A tyrosine projecting from a helix, offering both an aromatic face and a hydroxyl, marked the site where a nanobody was modelled against a bacterial CRM domain-containing protein.

The target sequence: MKQLKGSERTYLRGLAHHLKPVVIVGEQGITDKLIQATNEALDLHELIKVKFNSFKEQKKALAQEIEERTQSEMVGMIGHIAMFYRQQPDPKKRSIQLPKRSQEEAA

The starting nanobody: QVQLQESGGGLVQPGGSLRLSCAASGFTIRDYIMSWVRQAPGEGREWVSTINPYTGRTYYADSVEGRFTIARDNVKNTLYLLMDSLKSDDTAVYYCARQHLDGGLLGIPYWGQGTQVTVSS

Predicted structure:
């Protein structure tokens, strides 16, 4: 999985500004149902917000678990909301276009 | 009825300038995230620039920053891309896109038909 550049993360955070959380981490933490819901949301929307209701001290660790289990990348966290990105493999279904990679700079 | 119509492309020499226009109908561009995206022959689509009304900011791909300017005219309901210091690598079809945002969720953008920009010596 290709790691996002700083400029890409900044762009994605800007897109996320008006998004609403579509996944809520409740009292049970990271469950298989939550991972399934997160995967489905990433497949449809590529960039989503996840809200952590109660576990403010643990939310960084929970976000890392979400990244690992959904193969996504957290692009930011504001308060109790984290933003996750995973590119749709089918270009025709993508919501987000990324900048061209810097292969041309390697000369 | 969302429609986007690009214009202003053409053939230009390296170092030259062009202004692309995207006339929008069926919505007010002031209220939406709008982008320019380009596609060179045999390549995927490459994001170029975005103007985000919610944050008040403009964003540019590293490859065009300092050379391109995204702007809008809310009276004419038109998005612009001002391109300076053009290079052969800028040759592509340029598309105007409205980011689809419904119920706080992103979807497939609305795309224009594209306008060809060719930079050759």
């Amino acid at each position: 999985m290709k790691q996002l550049k700083g400029s890409e993360r900044t762009y994605l955070r800007g897109l996320a500004h008006h998004l609403k959380p579509v996944v809520i981490v409740g009292e049970q933490g990271i469950t298989d149902k939550l991972i399934q819901a997160t995967n489905e949301a990433l497949d449809l929307h590529e960039l989503i917000k996840v809200k952590f209701n109660s576990f403010k001290e643990q939310k960084k660790a929970l976000a890392q678990e979400i990244e690992e289990r959904t193969q996504s990348e957290m692009v930011g966290m504001i308060g109790h909301i984290a933003m996750f990105y995973r590119q749709q493999p089918d270009p025709k279904k993508r919501s987000i276009q990324l900048p061209k990679r810097s292969q041309e700079e390697a000369a | 009825q969302v429609q986007l119509q690009e214009s202003g492309g053409g053939l230009v020499q390296p170092g030259g300038s062009l202004r692309l226009s995207c006339a929008a109908s069926g919505f007010t561009i002031r209220d939406y995230i709008m982008s320019w995206v380009r596609q060179a022959p045999g390549e995927g689509r490459e994001w170029v620039s975005t103007i985000n009304p919610y944050t008040g900011r403009t964003y540019y791909a590293d490859s065009v920053e300092g050379r391109f300017t995204i702007a809008r005219d809310n009276v004419k309901n038109t998005l612009y891309l001002l391109m300076d210091s053009l290079k052969s690598d800028d040759t592509a079809v340029y598309y105007c896109a409205r980011q689809h945002l419904d119920g706080g969720l992103l979807g497939i953008p609305y795309w224009g038909q594209g306008t060809q920009v060719t930079v050759s010596s």

However plausible, the structures and binding effects described here were all computed, and none was measured. Numbering runs sequentially along each chain, without an antibody scheme.

At the outset, the nanobody's framework Trp47 lay against that tyrosine, target Tyr11, and the target loop from Gln97 to Pro99. In CDR3, Leu105 covered target Val22 and His45, while Leu106 nestled among target Leu19, Leu47 and Ile96. Each design was made from the best nanobody so far, the baseline.

Engineered into the starting nanobody, Thr50 to Val, Gly103 to Tyr and Ile108 to Tyr greatly loosened predicted binding. No reliable complex emerged. CDR2 had lost a hydroxyl near target Tyr11, and CDR3 had gained bulky rings near target Lys20 and Lys93; any of these could have been responsible.

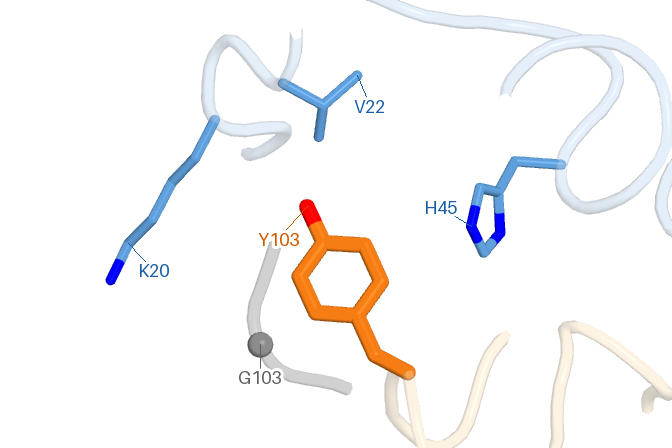
Gly103 to Tyr, overlaid on the baseline pose, with the old residue gray, the new one orange, and target Lys20, Val22 and His45 blue. The close-ups each come from a single predicted structure, whose polar contacts are dashed; some don't hold up in repeat predictions, and the text doesn't count them.

For predicted binding, Asn52 to Leu in CDR2 was strongly beneficial, and it became the baseline. Like the asparagine, the leucine only grazed target Gly14. Elsewhere, however, nanobody Trp47 and Thr50 gained hydrogen bonds to target Tyr11, and Pro53 replaced its neighbour Tyr54 against target His18. The benefit was probably indirect, with CDR2 settling better along the helix.

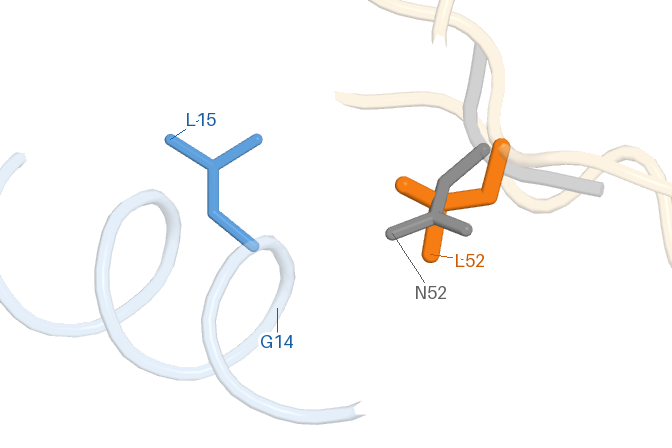
Asn52 to Leu beside target Gly14 and Leu15.

The Leu101 to Ile design was predicted to perform on a par with the baseline and was not kept. This CDR3 residue traded packing against target His18 for a glancing contact with target Leu19, suggesting that its exact branching mattered little here.

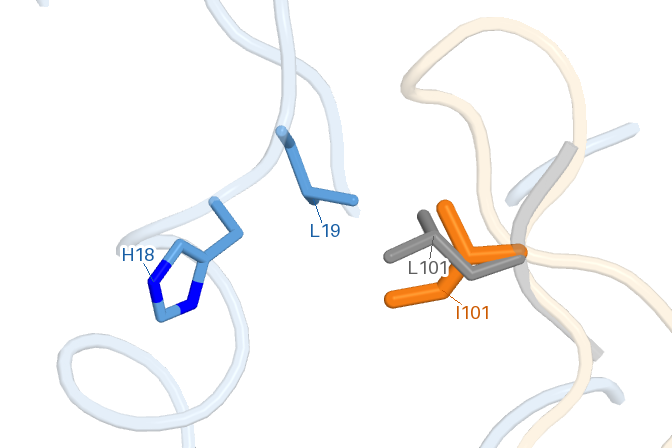
Leu101 to Ile with target His18 and Leu19.

With Gln99 to Asp, Leu105 to Lys, Leu106 to Thr and Ile108 to His, the nanobody became a much looser partner in the model. It adopted a different pose, losing both leucines' packing, the hydrogen bond from position 99 to target Ser95, and the contact from 108 to target Lys93. Such a polar CDR3 was probably ill suited to the target's hydrophobic patch.

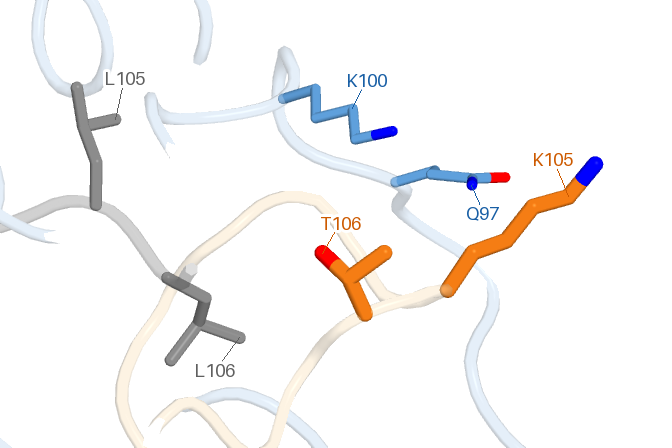
Leu106 to Thr and Leu105 to Lys near target Gln97 and Lys100, with the old binder overlaid on the new pose.

Introduced alone, Pro53 to Ser sharply weakened computed binding. The serine hydrogen-bonded to target His18, where the proline had packed, and nanobody Leu52 closed onto target Gly14. Apparently neither compensated for the proline's nonpolar ring or its restraint of the CDR2 backbone.

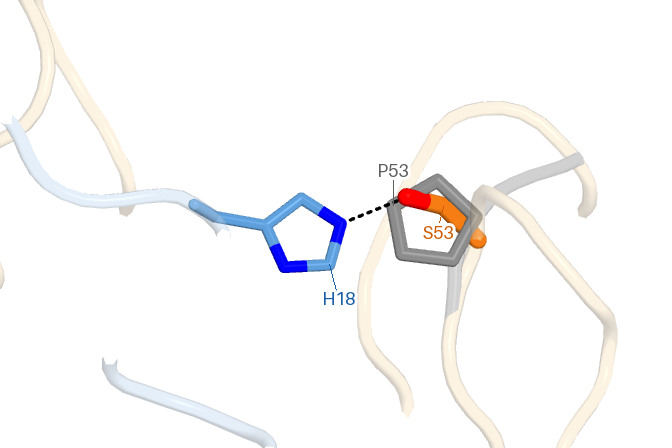
Pro53 to Ser beside target His18.

Together, Ile33 to Leu, Ser35 to Glu, Leu52 to Val and Gly107 to Leu were highly detrimental to predicted binding. Positions 33 and 107 kept their contacts, but Val52 made no lasting one. In CDR1, Glu35 hydrogen-bonded to target Tyr11 while nanobody Trp47 and Thr50 ceased to, so the glutamate may have displaced better partners.

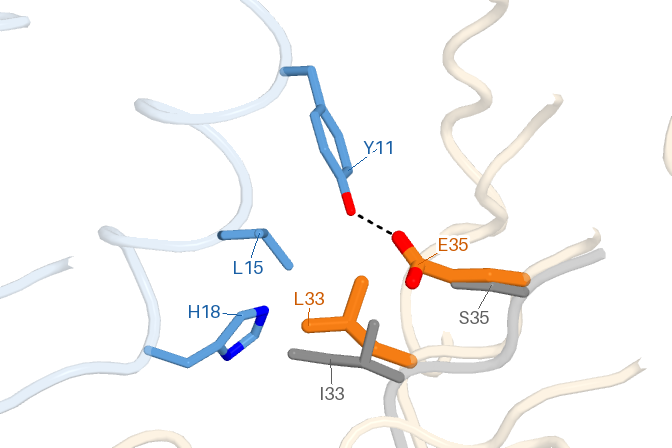
Ile33 to Leu and Ser35 to Glu with target Tyr11, Leu15 and His18.

The design carrying Ser35 to Asp, Leu105 to Phe and Leu106 to Phe performed far worse than the baseline in the predictions. The contacts did not explain it: both rings preserved the leucines' interactions, and Phe106 also reached target Leu15. Crowding, or an awkward charge near target Tyr11, remained possible.

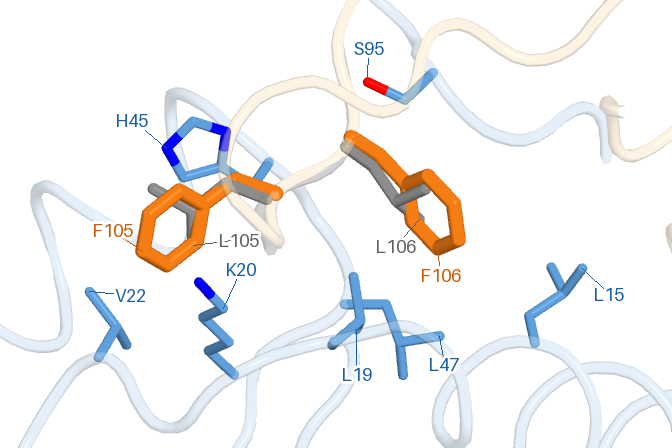
Leu105 and Leu106, each changed to Phe, among target Leu15, Leu19, Val22, His45 and Leu47.

Given Pro109 to Leu, the nanobody was expected to be a far looser partner. The leucine still rested on target Ser95, but nanobody Gly107 lost its backbone hydrogen bond there, Ile108 left target Lys93, and Pro53 left target His18. The proline probably held CDR3 in a shape that other contacts depended on.

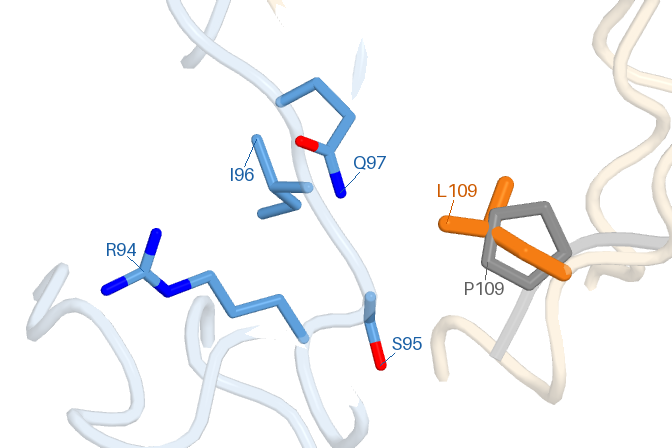
Pro109 to Leu along target Arg94, Ser95, Ile96 and Gln97.

Built into CDR3, Gln99 to Phe, Gly107 to Arg and Ile108 to Pro tightened predicted binding, and all were carried forward. Phe99 exchanged a hydrogen bond to the target's Ser95 backbone for packing against target Leu15. Arg107 retained its backbone bond to target Ser95, and Pro108 contacted target Arg94 as well as Lys93. Hydrophobic burial and a stiffer loop could both have helped, though no substitution could be credited alone.

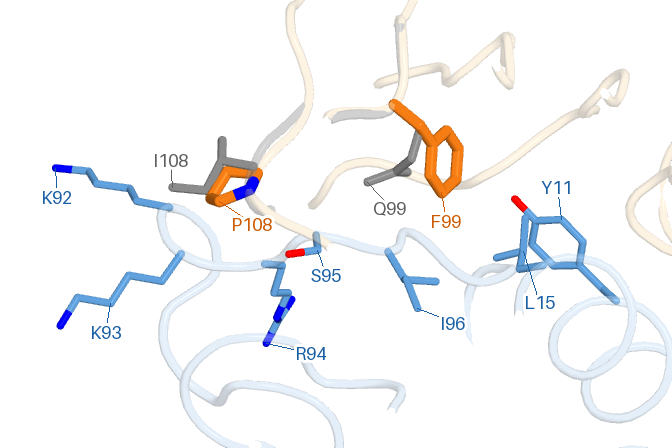
Ile108 to Pro and Gln99 to Phe with target Tyr11, Leu15, Lys93 and Arg94.

For modelled binding, the combination of Tyr59 to His, Phe99 to Tyr, Leu106 to Phe and Arg107 to Val was detrimental. His59 kept the old CDR2 contacts, and Tyr99 and Phe106 added hydrogen bonds to target Tyr11 and Ser95, respectively. However, Val107 lost the backbone bond to target Ser95, and nanobody Pro108 slipped off target Arg94. Those losses may have outweighed the gains.

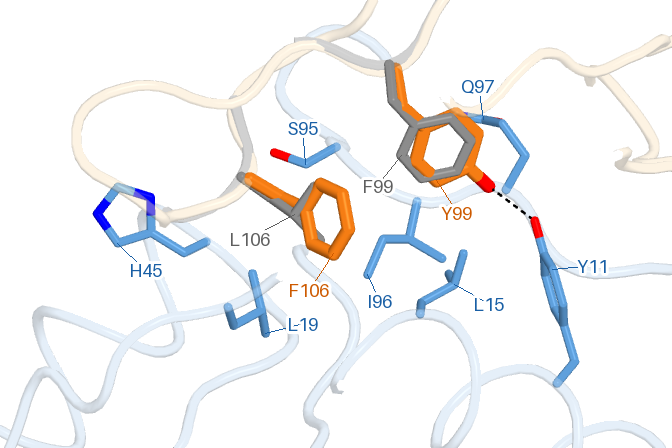
Leu106 to Phe and Phe99 to Tyr with target Tyr11, Leu15, Leu19, His45 and Ser95.

The Leu106 to Gly design was predicted to fare far worse than the baseline. It could not be placed on the target with confidence. The leucine had filled the space among target Leu19, Leu47 and Ile96, so glycine presumably removed a hydrophobic anchor while making CDR3 more flexible.

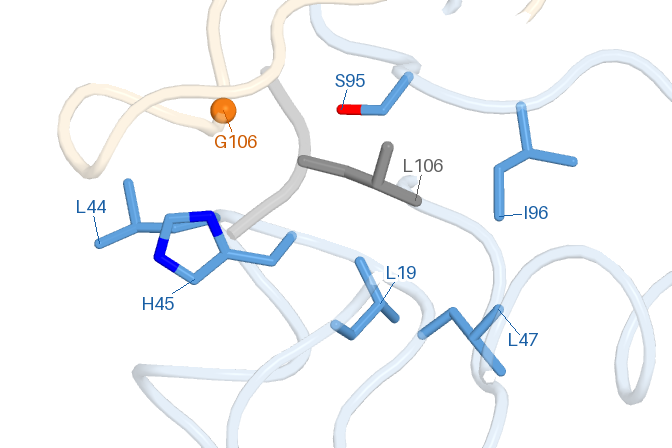
Leu106 to Gly, overlaid on the baseline pose, with target Leu19, His45, Leu47 and Ile96.

With Ser35 to Gly, the target had a much looser predicted partner. The model found no convincing arrangement, which the serine's faint contact with target Tyr11 could not explain. The serine may instead have supported the nanobody's own structure.

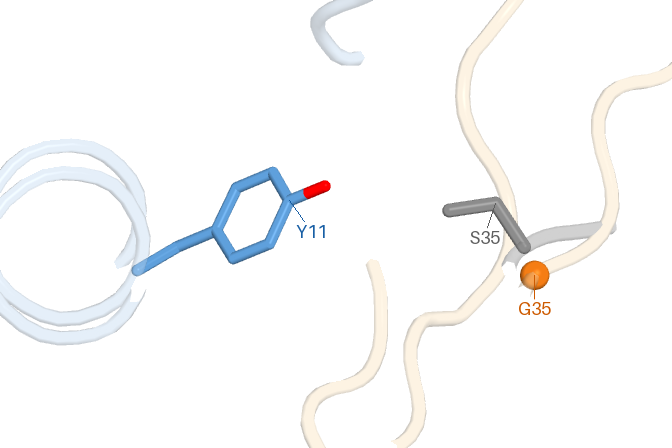
Ser35 to Gly, overlaid on the baseline pose, beside target Tyr11.

Engineered into the baseline, Leu52 to Glu, Phe99 to Glu and Leu105 to Val greatly loosened computed binding. The pose became uncertain. In the baseline, Leu52 had come to rest on target His18, and Phe99 on target Leu15. Carboxylates were probably poor replacements for that packing, and valine offered less reach toward target Val22 and His45.

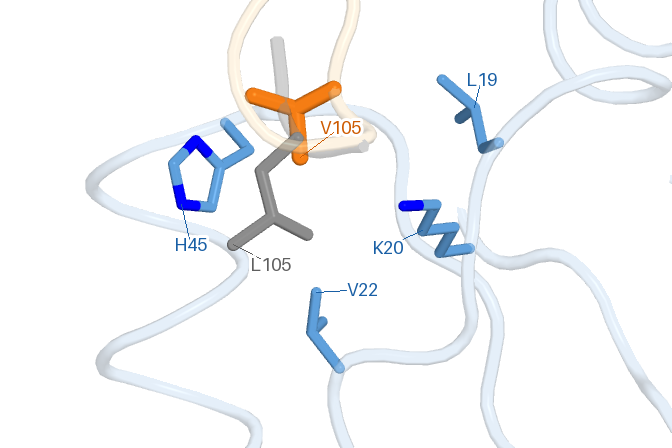
Leu105 to Val with target Leu19, Lys20, Val22 and His45.

For predicted binding, Pro108 to Thr was neutral, and the proline stayed. Threonine held onto target Lys93 but not Arg94, and nanobody Leu106 lost its packing against target Leu47. Neither contact seemed indispensable.

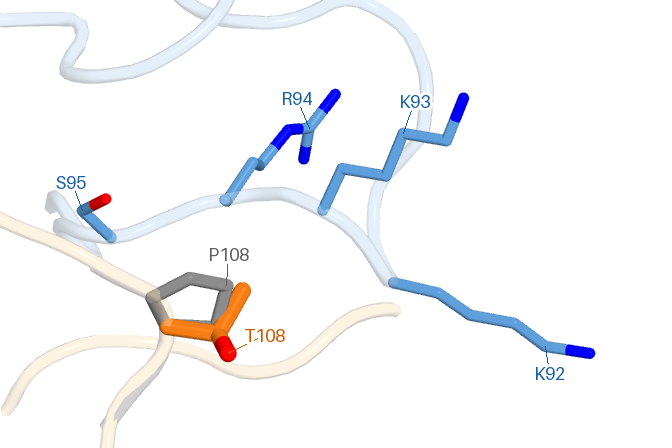
Pro108 to Thr beside target Lys92, Lys93, Arg94 and Ser95.

The design with Leu52 to Gln, Thr55 to Ser, Leu105 to Arg and Arg107 to Ile fell far below the baseline in predicted binding. Without a trustworthy pose the cause was unclear, although polar residues had again replaced hydrophobic ones, here the leucines facing target His18, Val22 and His45.

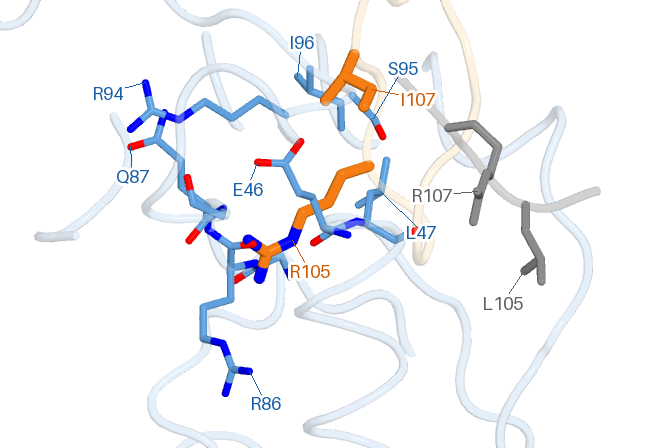
Leu105 to Arg and Arg107 to Ile, overlaid on the baseline pose, near target Glu46, Leu47, Arg94, Ser95 and Ile96.

With Arg30 to Gly, Thr55 to Ser, His100 to Asn and Leu101 to Ile, the nanobody became a tighter predicted partner and the new baseline. Positions 30, 55 and 100, one in each CDR, made no persistent target contact before or after. Ile101 settled against target Leu19, which the leucine had only brushed. Because that substitution had been neutral alone in an earlier baseline, the gain may have depended on its new surroundings or come from its companions.

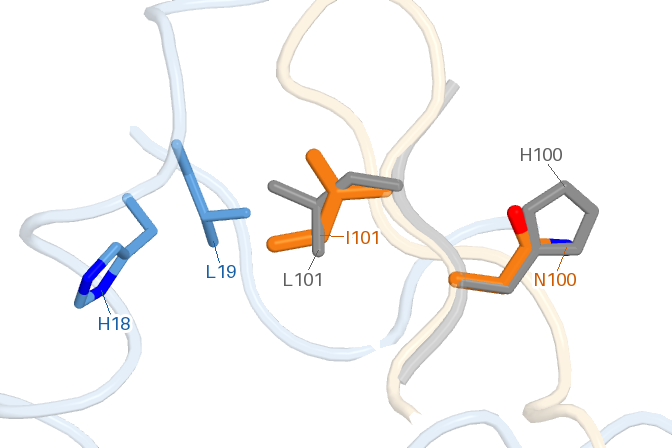
Leu101 to Ile and His100 to Asn near target His18 and Leu19.

Introduced together, Ile33 to Tyr, Ile101 to Thr, Leu105 to Gln and Leu106 to Val severely weakened modelled binding. No dependable complex resulted. Ile33 had fitted against target Leu15 and His18, and the others had covered the patch around target Leu19 and Val22. Larger, more polar or shorter replacements probably spoiled that fit.

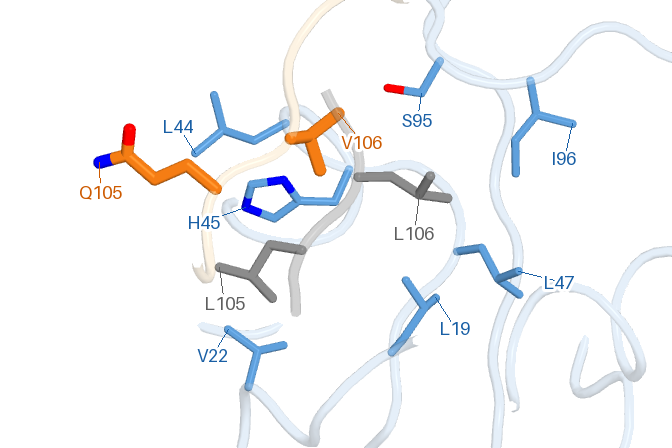
Leu106 to Val and Leu105 to Gln, overlaid on the baseline pose, with target Leu19, Val22, His45, Leu47 and Ile96.

For predicted binding, Pro108 to Asp was strongly detrimental. Where proline had pressed against target Lys93 and Arg94, aspartate only skimmed them and target Ser95, forming no salt bridge despite the basic neighbours. Since isoleucine and threonine had been tolerated here, the cost of desolvating a carboxylate seemed a likelier cause than loss of the ring.

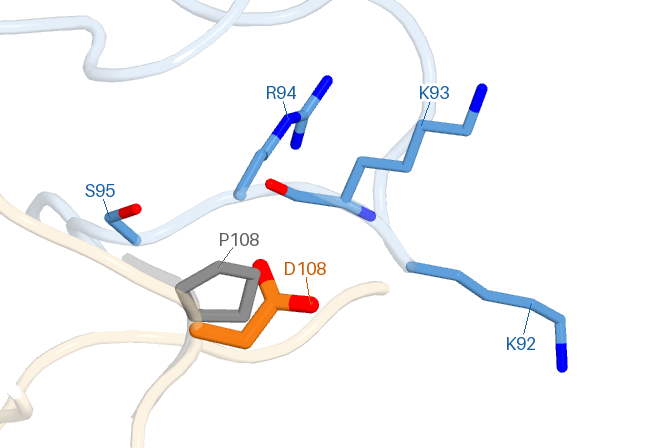
Pro108 to Asp beside target Lys92, Lys93, Arg94 and Ser95.

The best design overall combined Asn52 to Leu; Gln99 to Phe, Gly107 to Arg and Ile108 to Pro; and Arg30 to Gly, Thr55 to Ser, His100 to Asn and Leu101 to Ile. Its interface was confidently modelled, and it was predicted to bind far better than the starting nanobody.

Its sequence: QVQLQESGGGLVQPGGSLRLSCAASGFTIGDYIMSWVRQAPGEGREWVSTILPYSGRTYYADSVEGRFTIARDNVKNTLYLLMDSLKSDDTAVYYCARFNIDGGLLRPPYWGQGTQVTVSS

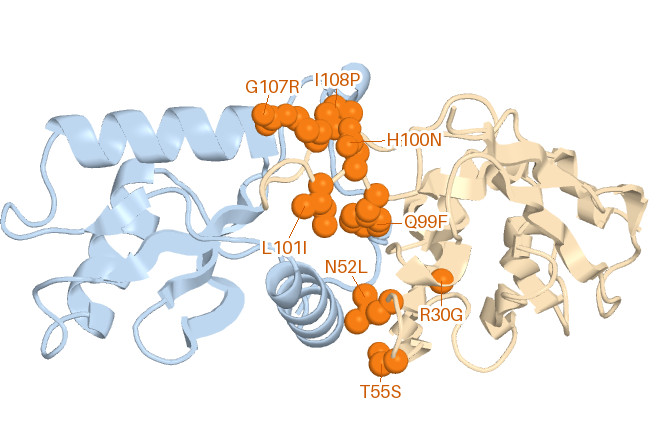
The final complex, with the target pale blue, the nanobody pale orange and the substituted side chains as orange spheres.

The predictions favored a hydrophobic face on the nanobody: Ile33, Leu52 and Pro53 around target Leu15 and His18, Phe99 and Ile101 on target Leu15 and Leu19, and Leu105 and Leu106 across target Leu19, Val22, His45, Leu47 and Ile96. Single substitutions gave the clearest support for Leu52, Pro53 and Leu106. Target Tyr11 seemed best served by hydrogen bonds from nanobody Trp47 and Thr50, with Ser35 left intact nearby.

Along the target loop from Lys93 to Lys100, the models favored an uncharged residue at nanobody position 108, proline at 109 and a backbone hydrogen bond from 107. Framework Val37, Glu46, Trp47 and Trp111 also lined that loop, and Glu43 formed a salt bridge with target Lys100, though none was varied. The predictions disfavored glycine at 35 or 106, serine at 53, aspartate at 108, leucine at 109, and combinations that made the hydrophobic face polar or enlarged Leu106. An added hydrogen bond or a seemingly complementary charge was no guarantee of tighter predicted binding.